# Nanobody mutations against a RelE/ParE family toxin

The target is a type II toxin-antitoxin system RelE/ParE family toxin.

Target sequence: MRTIVFTPDAHDDIDTAHHWYEQRRAGLGATFESAIEAALAQVQRAPERLPLTVEPFRRVAVRRFPHHIYYRFDAQRIVVLLVFRTAQDPAKALGRLSAH

Starting nanobody, numbered sequentially along the chain: QVQLVESGGGLVQTGGSLRLSCAASGRTVSDYAVGWFRQAPGKEREFVSSITKSDGDTFYANSVKGRFTISRDNAKNTVYLQMNSLKAEDTAVYYCAAIRLLSFQLLKEETFVYWGQGTQVTVSS

Modelled complex:
């Protein structure tokens, strides 16, 4: 299976979201982290089957949370680039992806 | 953001022991997986040991199994690396590193996001 690697941006997205969810309800951040891990397991099984956003970047929905995980992959690795709230402007996601 | 500070390095003779400390601040260390890495002069940084968050499962590089022990003291917000039976090849700068998620790849430096500045360990014969 491919190694999962997080850019600093992607990890900061997750850490920020975790903190925000914990402030709303104790334990919700842990639930969010479990949903992230489940989404990444889905990516590992078949990274090519998820929708392209713009070549070579793909995304996967985080179940029950309003986030998408943006990633790219090669034969060895899945690189998680962003974890982006779906309510935000899609042009902001594309702008952040272009730095990668 | 979690901040990590290593300490406990120094000069020790072959066969001796040291205990390294990775003190965490800003966040609770048990919310993170923590790893120890080392870099000898002119070599790439390599994995030494790691401990998972919550469950506290441990992993070791083959070169240190049976000699090194990683542990966590939640009351002191600190992760330790007990190093016994030290050899010349253990000479390196030792770094602790952390990541919040339960990573599937806690053996690779590229998966860790937060890093300390390192502590020097020198093993002389």
């Amino acid at each position: 299976m491919r190694t999962i690697v997080f850019t600093p941006d992607a990890h900061d997205d997750i850490d920020t979201a975790h903190h925000w969810y914990e402030q709303r309800r104790a334990g919700l951040g842990a639930t969010f982290e479990s949903a992230i891990e489940a989404a990444l397991a889905q990516v590992q099984r078949a990274p090519e089957r998820l929708p392209l956003t713009v070549e070579p970047f793909r995304r996967v929905a985080v179940r029950r949370f309003p986030h998408h995980i943006y990633y790219r992959f090669d034969a060895q690795r899945i690189v998680v680039l962003l974890v982006f709230r779906t309510a935000q402007d899609p042009a902001k996601a594309l702008g952040r992806l272009s730095a990668h | 953001q979690v901040q990590l500070v290593e300490s406990g390095g120094g000069l020790v003779q072959t066969g001796g022991s040291l205990r390294l400390s990775c003190a965490a601040s800003g966040r609770t260390v048990s919310d993170y997986a923590v790893g120890w890495f080392r870099q000898a002069p002119g070599k790439e940084r390599e994995f030494v040991s790691s401990i998972t968050k919550s469950d506290g499962d441990t992993f070791y590089a083959n070169s240190v199994k049976g000699r090194f022990t990683i542990s966590r003291d939640n009351a002191k917000n600190t992760v330790y690396l007990q190093m016994n039976s030290l050899k010349a090849e253990d000479t390196a700068v030792y770094y602790c590193a952390a990541i919040r998620l339960l990573s599937f790849q806690l053996l690779k430096e590229e998966t860790f996001v937060y890093w300390g500045q390192g502590t020097q360990v020198t093993v002389s014969s």

All structures and binding effects here are computed predictions, with no experimental measurements behind them.

## Round 1: R100L/L101I

Would R100L/L101I hurt the binder's grip on the target?

Prediction: No, it would improve it, and this variant becomes the current lead.

Both mutations lie in the binder's CDR3. R100 forms salt bridges with target D15 and E33 and a hydrogen bond with H18. Leucine gives these up, keeps the backbone hydrogen bond to target H11, and rests against I14, D15 and H18. I101 retains leucine's contacts with target F6, I14, E33 and I36 and also reaches E37. Its branched shape may suit this largely hydrophobic patch, though the two effects cannot be separated.

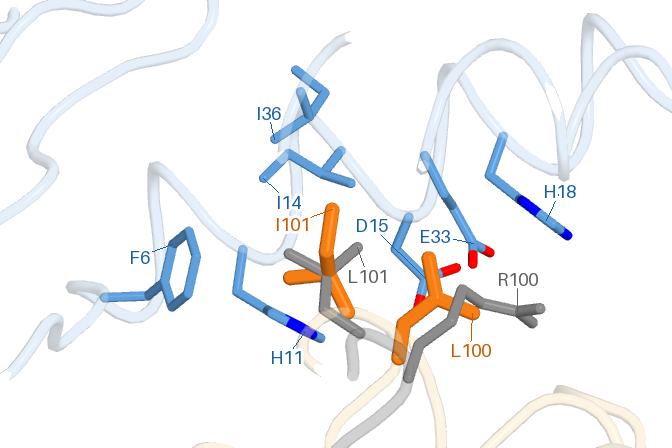
R100L/L101I beside target F6, H11, I14, D15, H18, E33 and I36, with old side chains gray, new ones orange and target residues blue. The close-ups each come from a single predicted structure, whose polar contacts are dashed; the description keeps to bonds found in a majority of the models.

## Round 2: R27H/E110K

Is R27H/E110K something I'd regret ordering, binding-wise?

Prediction: Probably; binding gets far worse, so the lead stays.

In the lead, CDR1's R27 pairs with target D15 and hydrogen bonds to H19, while CDR3's E110 pairs with target R77. The variant cannot be placed reliably. Histidine is short and mostly neutral, and lysine reverses the charge facing R77, so both salt bridges are plausibly lost.

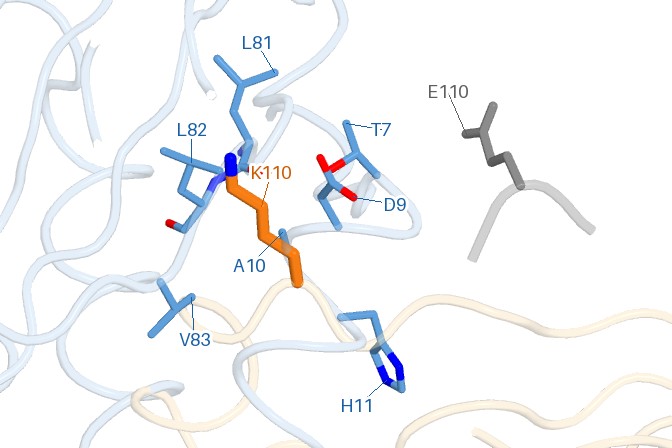
E110K, overlaid on the earlier design's pose, with target T7, D9, A10, H11, L81, L82 and V83.

## Round 3: Y32F/Y114R

What does Y32F/Y114R do to affinity for the target?

Prediction: It raises it, and both mutations are carried forward.

Without its hydroxyl, CDR1 residue 32 loses a hydrogen bond to target D15 and makes no lasting contact. In CDR3, Y114 hydrogen bonds to target H11, D12 and D15, whereas R114 forms a salt bridge with D12. Binder R27 also gains one with target E33. Added positive charge near this acidic helix may help, but neither mutation is tested alone.

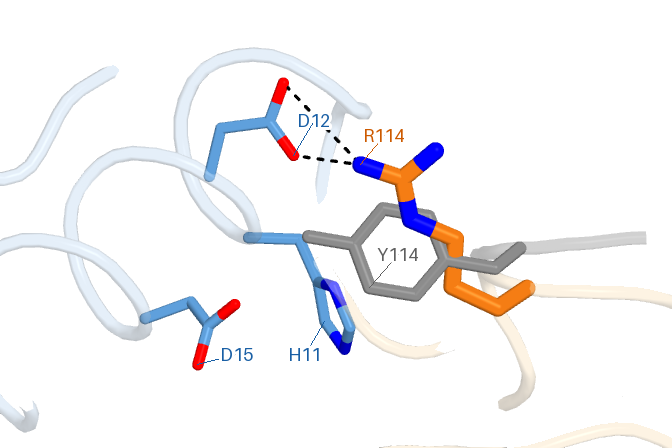
Y114R with target H11, D12 and D15.

## Round 4: L100F/R114L

What does L100F/R114L do to the nanobody's binding?

Prediction: It impairs binding severely, and the current lead stands.

F100 touches target H11, I14, D15 and E33 but lacks leucine's backbone hydrogen bond to H11. L114 leans on target H11 and cannot replace arginine's salt bridge with D12. The whole binder shifts, suggesting that extra hydrophobic contact is a poor substitute for these polar links.

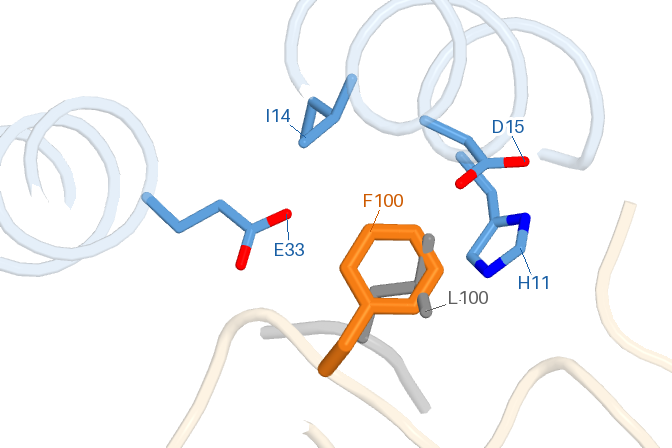
L100F with target H11, I14, D15 and E33.

## Round 5: D57N/I99V

Is binding to the target enhanced by D57N/I99V?

Prediction: No, it is essentially unaltered, and neither mutation is kept.

CDR2 residue 57 stays clear of the target as either aspartate or asparagine. In CDR3, valine touches target F6 just as isoleucine does, so the extra carbon seems dispensable.

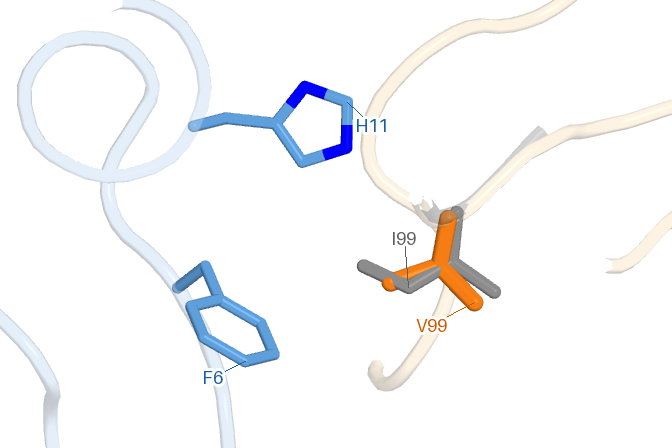
I99V with target F6 and H11.

## Round 6: R27K/S103T

Would R27K/S103T weaken the binder's hold on the target?

Prediction: Yes, greatly, so the lead is unchanged.

The lead's R27 bridges target D15 and E33, and CDR3's S103 makes a backbone hydrogen bond to target E37. The variant has no dependable modelled position. Lysine keeps the charge but lacks arginine's broad hydrogen-bonding tip, and threonine adds a branch beside the backbone. Either could be responsible.

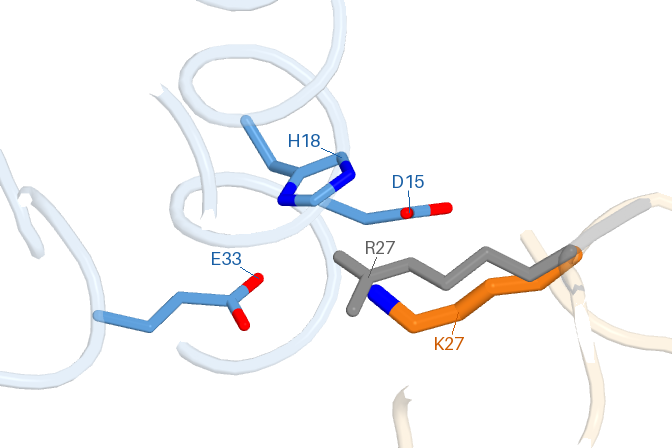
R27K, overlaid on the earlier design's pose, with target D15, H18 and E33.

## Round 7: L100F/R114Y

Would I regret ordering L100F/R114Y, as far as binding goes?

Prediction: Probably; binding gets worse, and the variant is set aside.

F100 again loses the backbone hydrogen bond to target H11. Y114 gives up the salt bridge to target D12 but hydrogen bonds to H11. This variant differs from round 4's only at binder position 114, and its predicted loss is milder, so tyrosine appears preferable to leucine there, perhaps through that bond.

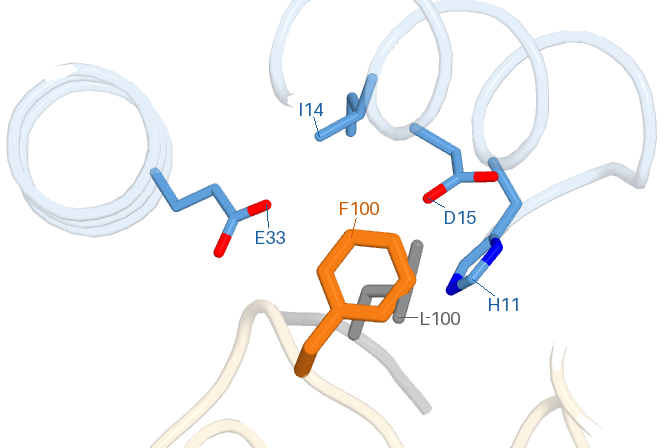
L100F with target H11, I14, D15 and E33.

## Round 8: L100R/L107P

How does L100R/L107P change affinity for the target?

Prediction: It raises it, making this the current lead.

Arginine returns to binder position 100, restoring salt bridges to target D15 and E33 and the hydrogen bond to H18. Binder R27 meanwhile lets go of E33. CDR3 residue 107 stays off the target either way, though proline may stiffen the loop. The result hints that round 1's predicted gain came from L101I, without proving it.

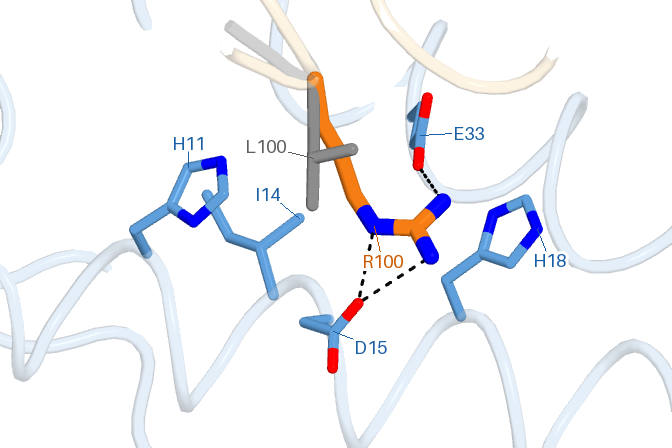
L100R with target H11, I14, D15, H18 and E33.

## Round 9: S103T/V113I

What effect does S103T/V113I have on binding?

Prediction: It impairs binding sharply, and the lead remains.

Binder S103 hydrogen bonds to target E37, whereas threonine only grazes I4 and E37. In CDR3, V113 sits against target F6 and H11, but isoleucine keeps only H11. Each mutation adds just one carbon, so space may be tight at one or both sites.

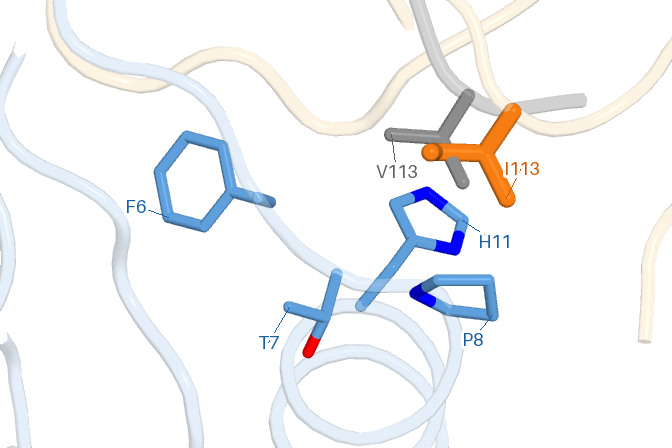
V113I with target F6, T7, P8 and H11.

## Round 10: R27T/I99L

Does R27T/I99L enhance binding to the target?

Prediction: No, binding is greatly diminished, and both mutations are dropped.

In the lead, R27 pairs with target D15 and I99 rests against target F6 and H11. No trustworthy placement emerges for the variant. Threonine cannot form that salt bridge, and leucine's different branching may fit less well beside F6.

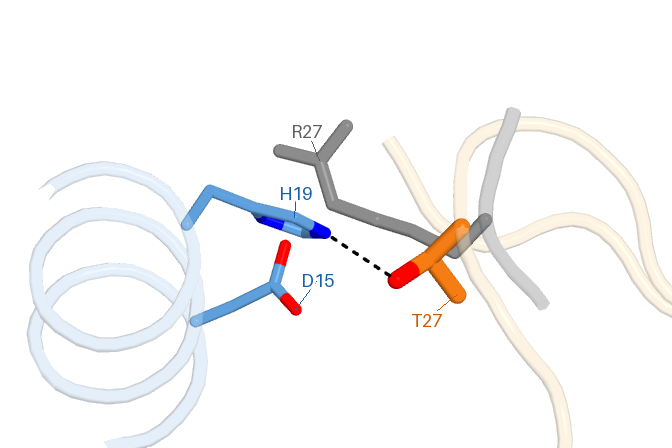
R27T with target D15 and H19.

## Round 11: R27Y/S103H

Would R27Y/S103H loosen the binder's grip?

Prediction: Yes, by a wide margin, so the current lead holds.

Y27 forfeits arginine's salt bridge to target D15 and finds no stable partner. H103 engages target E37 more extensively than serine does, through both backbone and side chain, while binder Q1 loses target D12. The added contact at E37 apparently cannot offset the losses around D12 and D15.

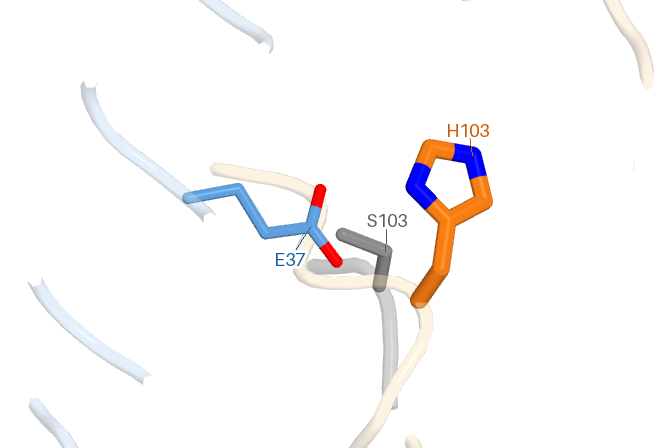
S103H with target E37.

## Round 12: R27H/I99F

Is R27H/I99F an order I'd regret for binding?

Prediction: Probably; binding is much worse, and nothing is carried forward.

The variant's placement is too uncertain to read contacts from. Histidine is unlikely to reproduce binder R27's salt bridge to target D15, and phenylalanine may be too bulky where I99 meets target F6 and H11.

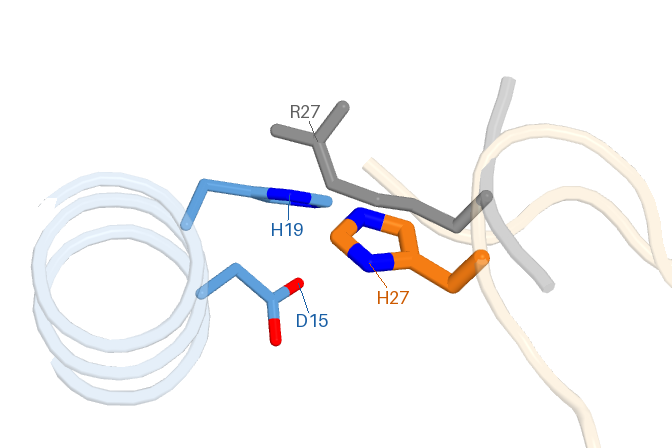
R27H with target D15 and H19.

## Round 13: D57N/I99V

What does D57N/I99V do to affinity in the current lead?

Prediction: It raises it, and the variant takes over as lead.

Binder residue 57 still has no regular target partner, and V99 only brushes target F6 and H11, which isoleucine contacts more firmly. These contacts do not explain the gain. The same pair is predicted to be neutral in round 5, before L100R/L107P, so its effect may depend on the surrounding loop.

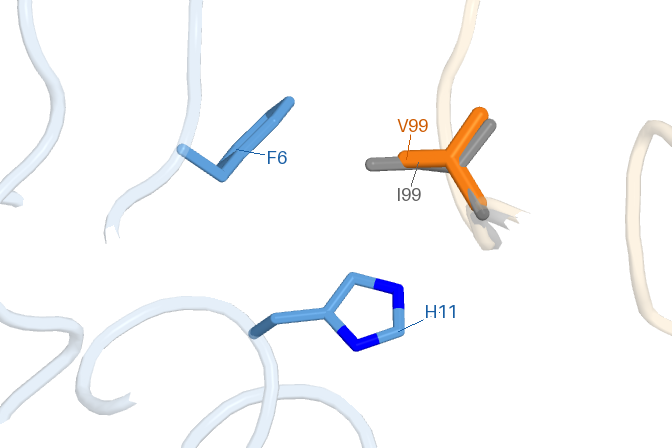
I99V with target F6 and H11.

## Round 14: V99I/V113N

How does V99I/V113N affect the nanobody's binding?

Prediction: It impairs binding heavily, so the lead keeps both valines.

The variant has no reliable modelled arrangement. Earlier leads accommodate I99, which makes V113N the likelier culprit: it puts a polar amide where valine lies against target F6 and H11.

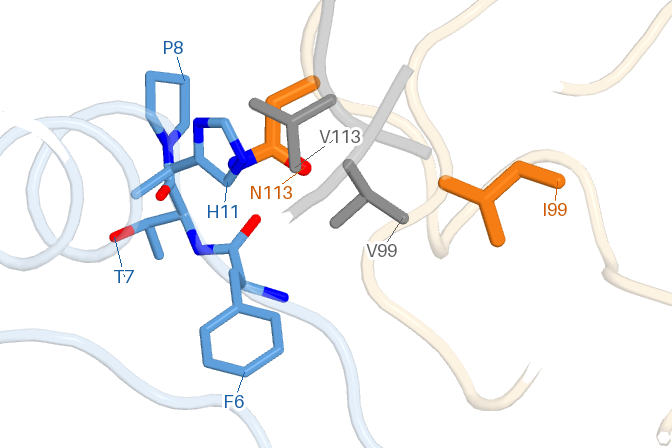
V99I/V113N, overlaid on the earlier design's pose, with target F6, T7, P8 and H11.

## Round 15: F32Y/T111V

Is binding enhanced by the F32Y/T111V variant?

Prediction: No, it is about the same, and the lead is retained.

Binder F32 skims target H11 and D15, and tyrosine restores a hydrogen bond to D15. CDR3 residue 111 makes only glancing contact near target T3 and I4 as either threonine or valine. The recovered bond brings no evident predicted benefit in this pairing.

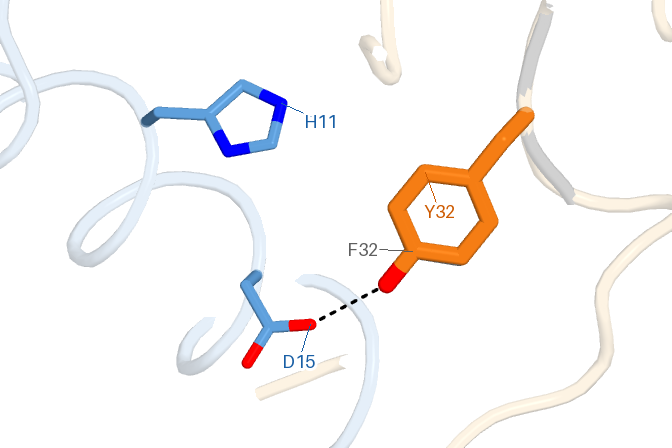
F32Y with target H11 and D15.

## Round 16: I101L/R114Y

Would I101L/R114Y hurt the binder's grip on the target?

Prediction: Yes, it would weaken it substantially, and the variant is discarded.

L101 touches the same target residues as isoleucine: F6, I14, E33, I36 and E37. Y114 hydrogen bonds to target H11 and D12, where this lead's R114 only grazes H11. Elsewhere, binder R100 loses target I14 and binder V113 loses target F6. A subtle change in loop fit is possible, but the contacts hardly account for so large a drop.

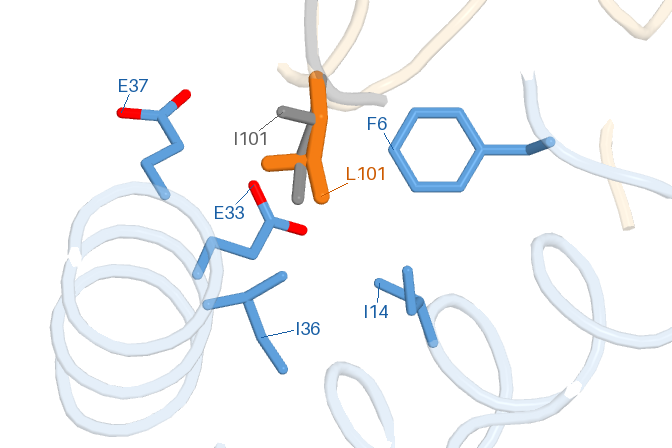
I101L with target F6, I14, E33, I36 and E37.

## Round 17: I101L/V113F

Binding-wise, would I be sorry to order I101L/V113F?

Prediction: Probably; binding is far weaker, and the current lead stays.

L101 leaves the target patch around F6, I14 and I36, retaining only a faint touch on E37. F113 keeps target H11 but loses F6, and binder R100 loses its backbone hydrogen bond to H11. The large ring may be prying CDR3 out of place, since leucine at 101 reaches the patch in round 16.

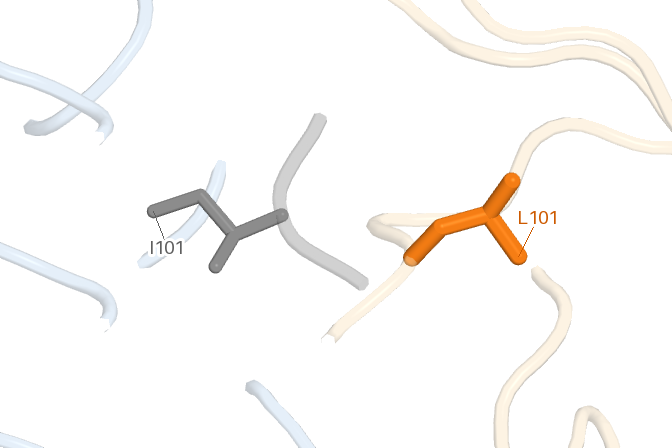
I101L, with the old binder overlaid on the new pose and no target residue near enough to draw.

## Round 18: D31Y/S103D

What happens to affinity with D31Y/S103D?

Prediction: It falls steeply, so neither mutation is adopted.

CDR1's D31 lightly touches target H18 and E33, while tyrosine settles against H18. Aspartate at binder position 103 replaces a small neutral serine with a negative charge close to target E37. Repulsion is a plausible cause, though neutral replacements here fare badly too, and D31Y may contribute.

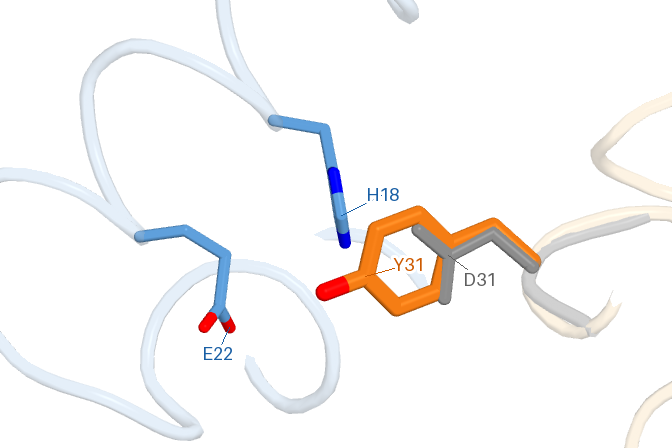
D31Y with target H18 and E22.

## Round 19: R100W/I101L

What does R100W/I101L do to binding?

Prediction: It impairs binding greatly, leaving the lead in place.

W100 touches only target H11, giving up arginine's salt bridges to D15 and E33 and its hydrogen bonds to H11 and H18. L101 keeps target F6, I14 and E33 but loses I36 and E37. As with phenylalanine, a rigid ring at binder position 100 seems to disturb the backbone bond that both leucine and arginine preserve.

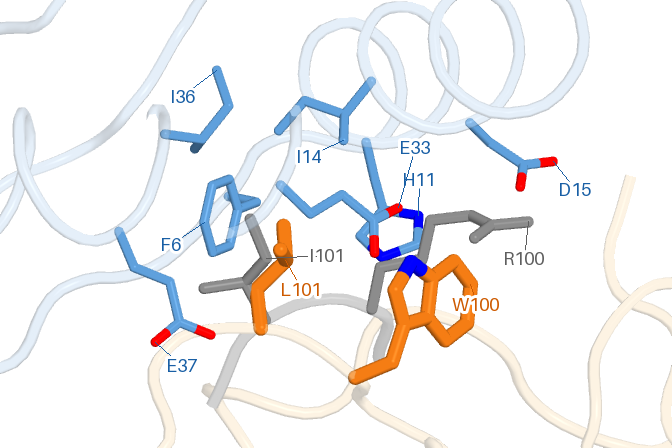
R100W/I101L with target F6, H11, I14, D15, E33, I36 and E37.

## The final design: Y32F/D57N/I99V/L101I/L107P/Y114R

The best design overall comes from round 13. It is predicted to bind far better than the starting nanobody, and its interface is modelled with confidence.

Final sequence: QVQLVESGGGLVQTGGSLRLSCAASGRTVSDFAVGWFRQAPGKEREFVSSITKSDGNTFYANSVKGRFTISRDNAKNTVYLQMNSLKAEDTAVYYCAAVRILSFQLPKEETFVRWGQGTQVTVSS

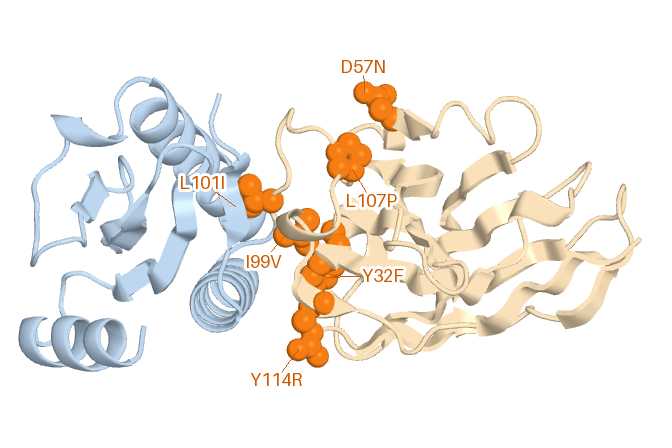
The whole final complex, with the target pale blue, the binder pale orange and side chains that differ from the start as orange spheres.

## What does this target want from a binder?

The predictions favor positive charge facing the target's acidic helices. Binder R100 spans target D15 and E33, hydrogen bonds to H18 and holds H11 through its backbone. Binder R27 also pairs with D15, and binder K53 with E33. Every variant replacing R27 fares far worse, even with lysine, although each carries a second mutation. Arginine is also favored at binder position 114, though its salt bridge to target D12 comes and goes.

Around target F6, the predictions favor compact, branched hydrophobic side chains: binder I101, which also meets target I14 and I36, V113, and valine or isoleucine at 99. Serine is preferred at binder position 103, beside target E37. Along the target's strands, the final model keeps hydrogen bonds from binder Q105 to the I4 backbone and from K108 to T3, plus a salt bridge from E110 to R77.

The predictions disfavor aromatic rings at binder positions 99, 100 and 113, a return to leucine at 101, larger or polar residues at 113, and like charges facing target E37 or R77. Because all mutations come in pairs, these preferences are inferences, firmest where several variants agree.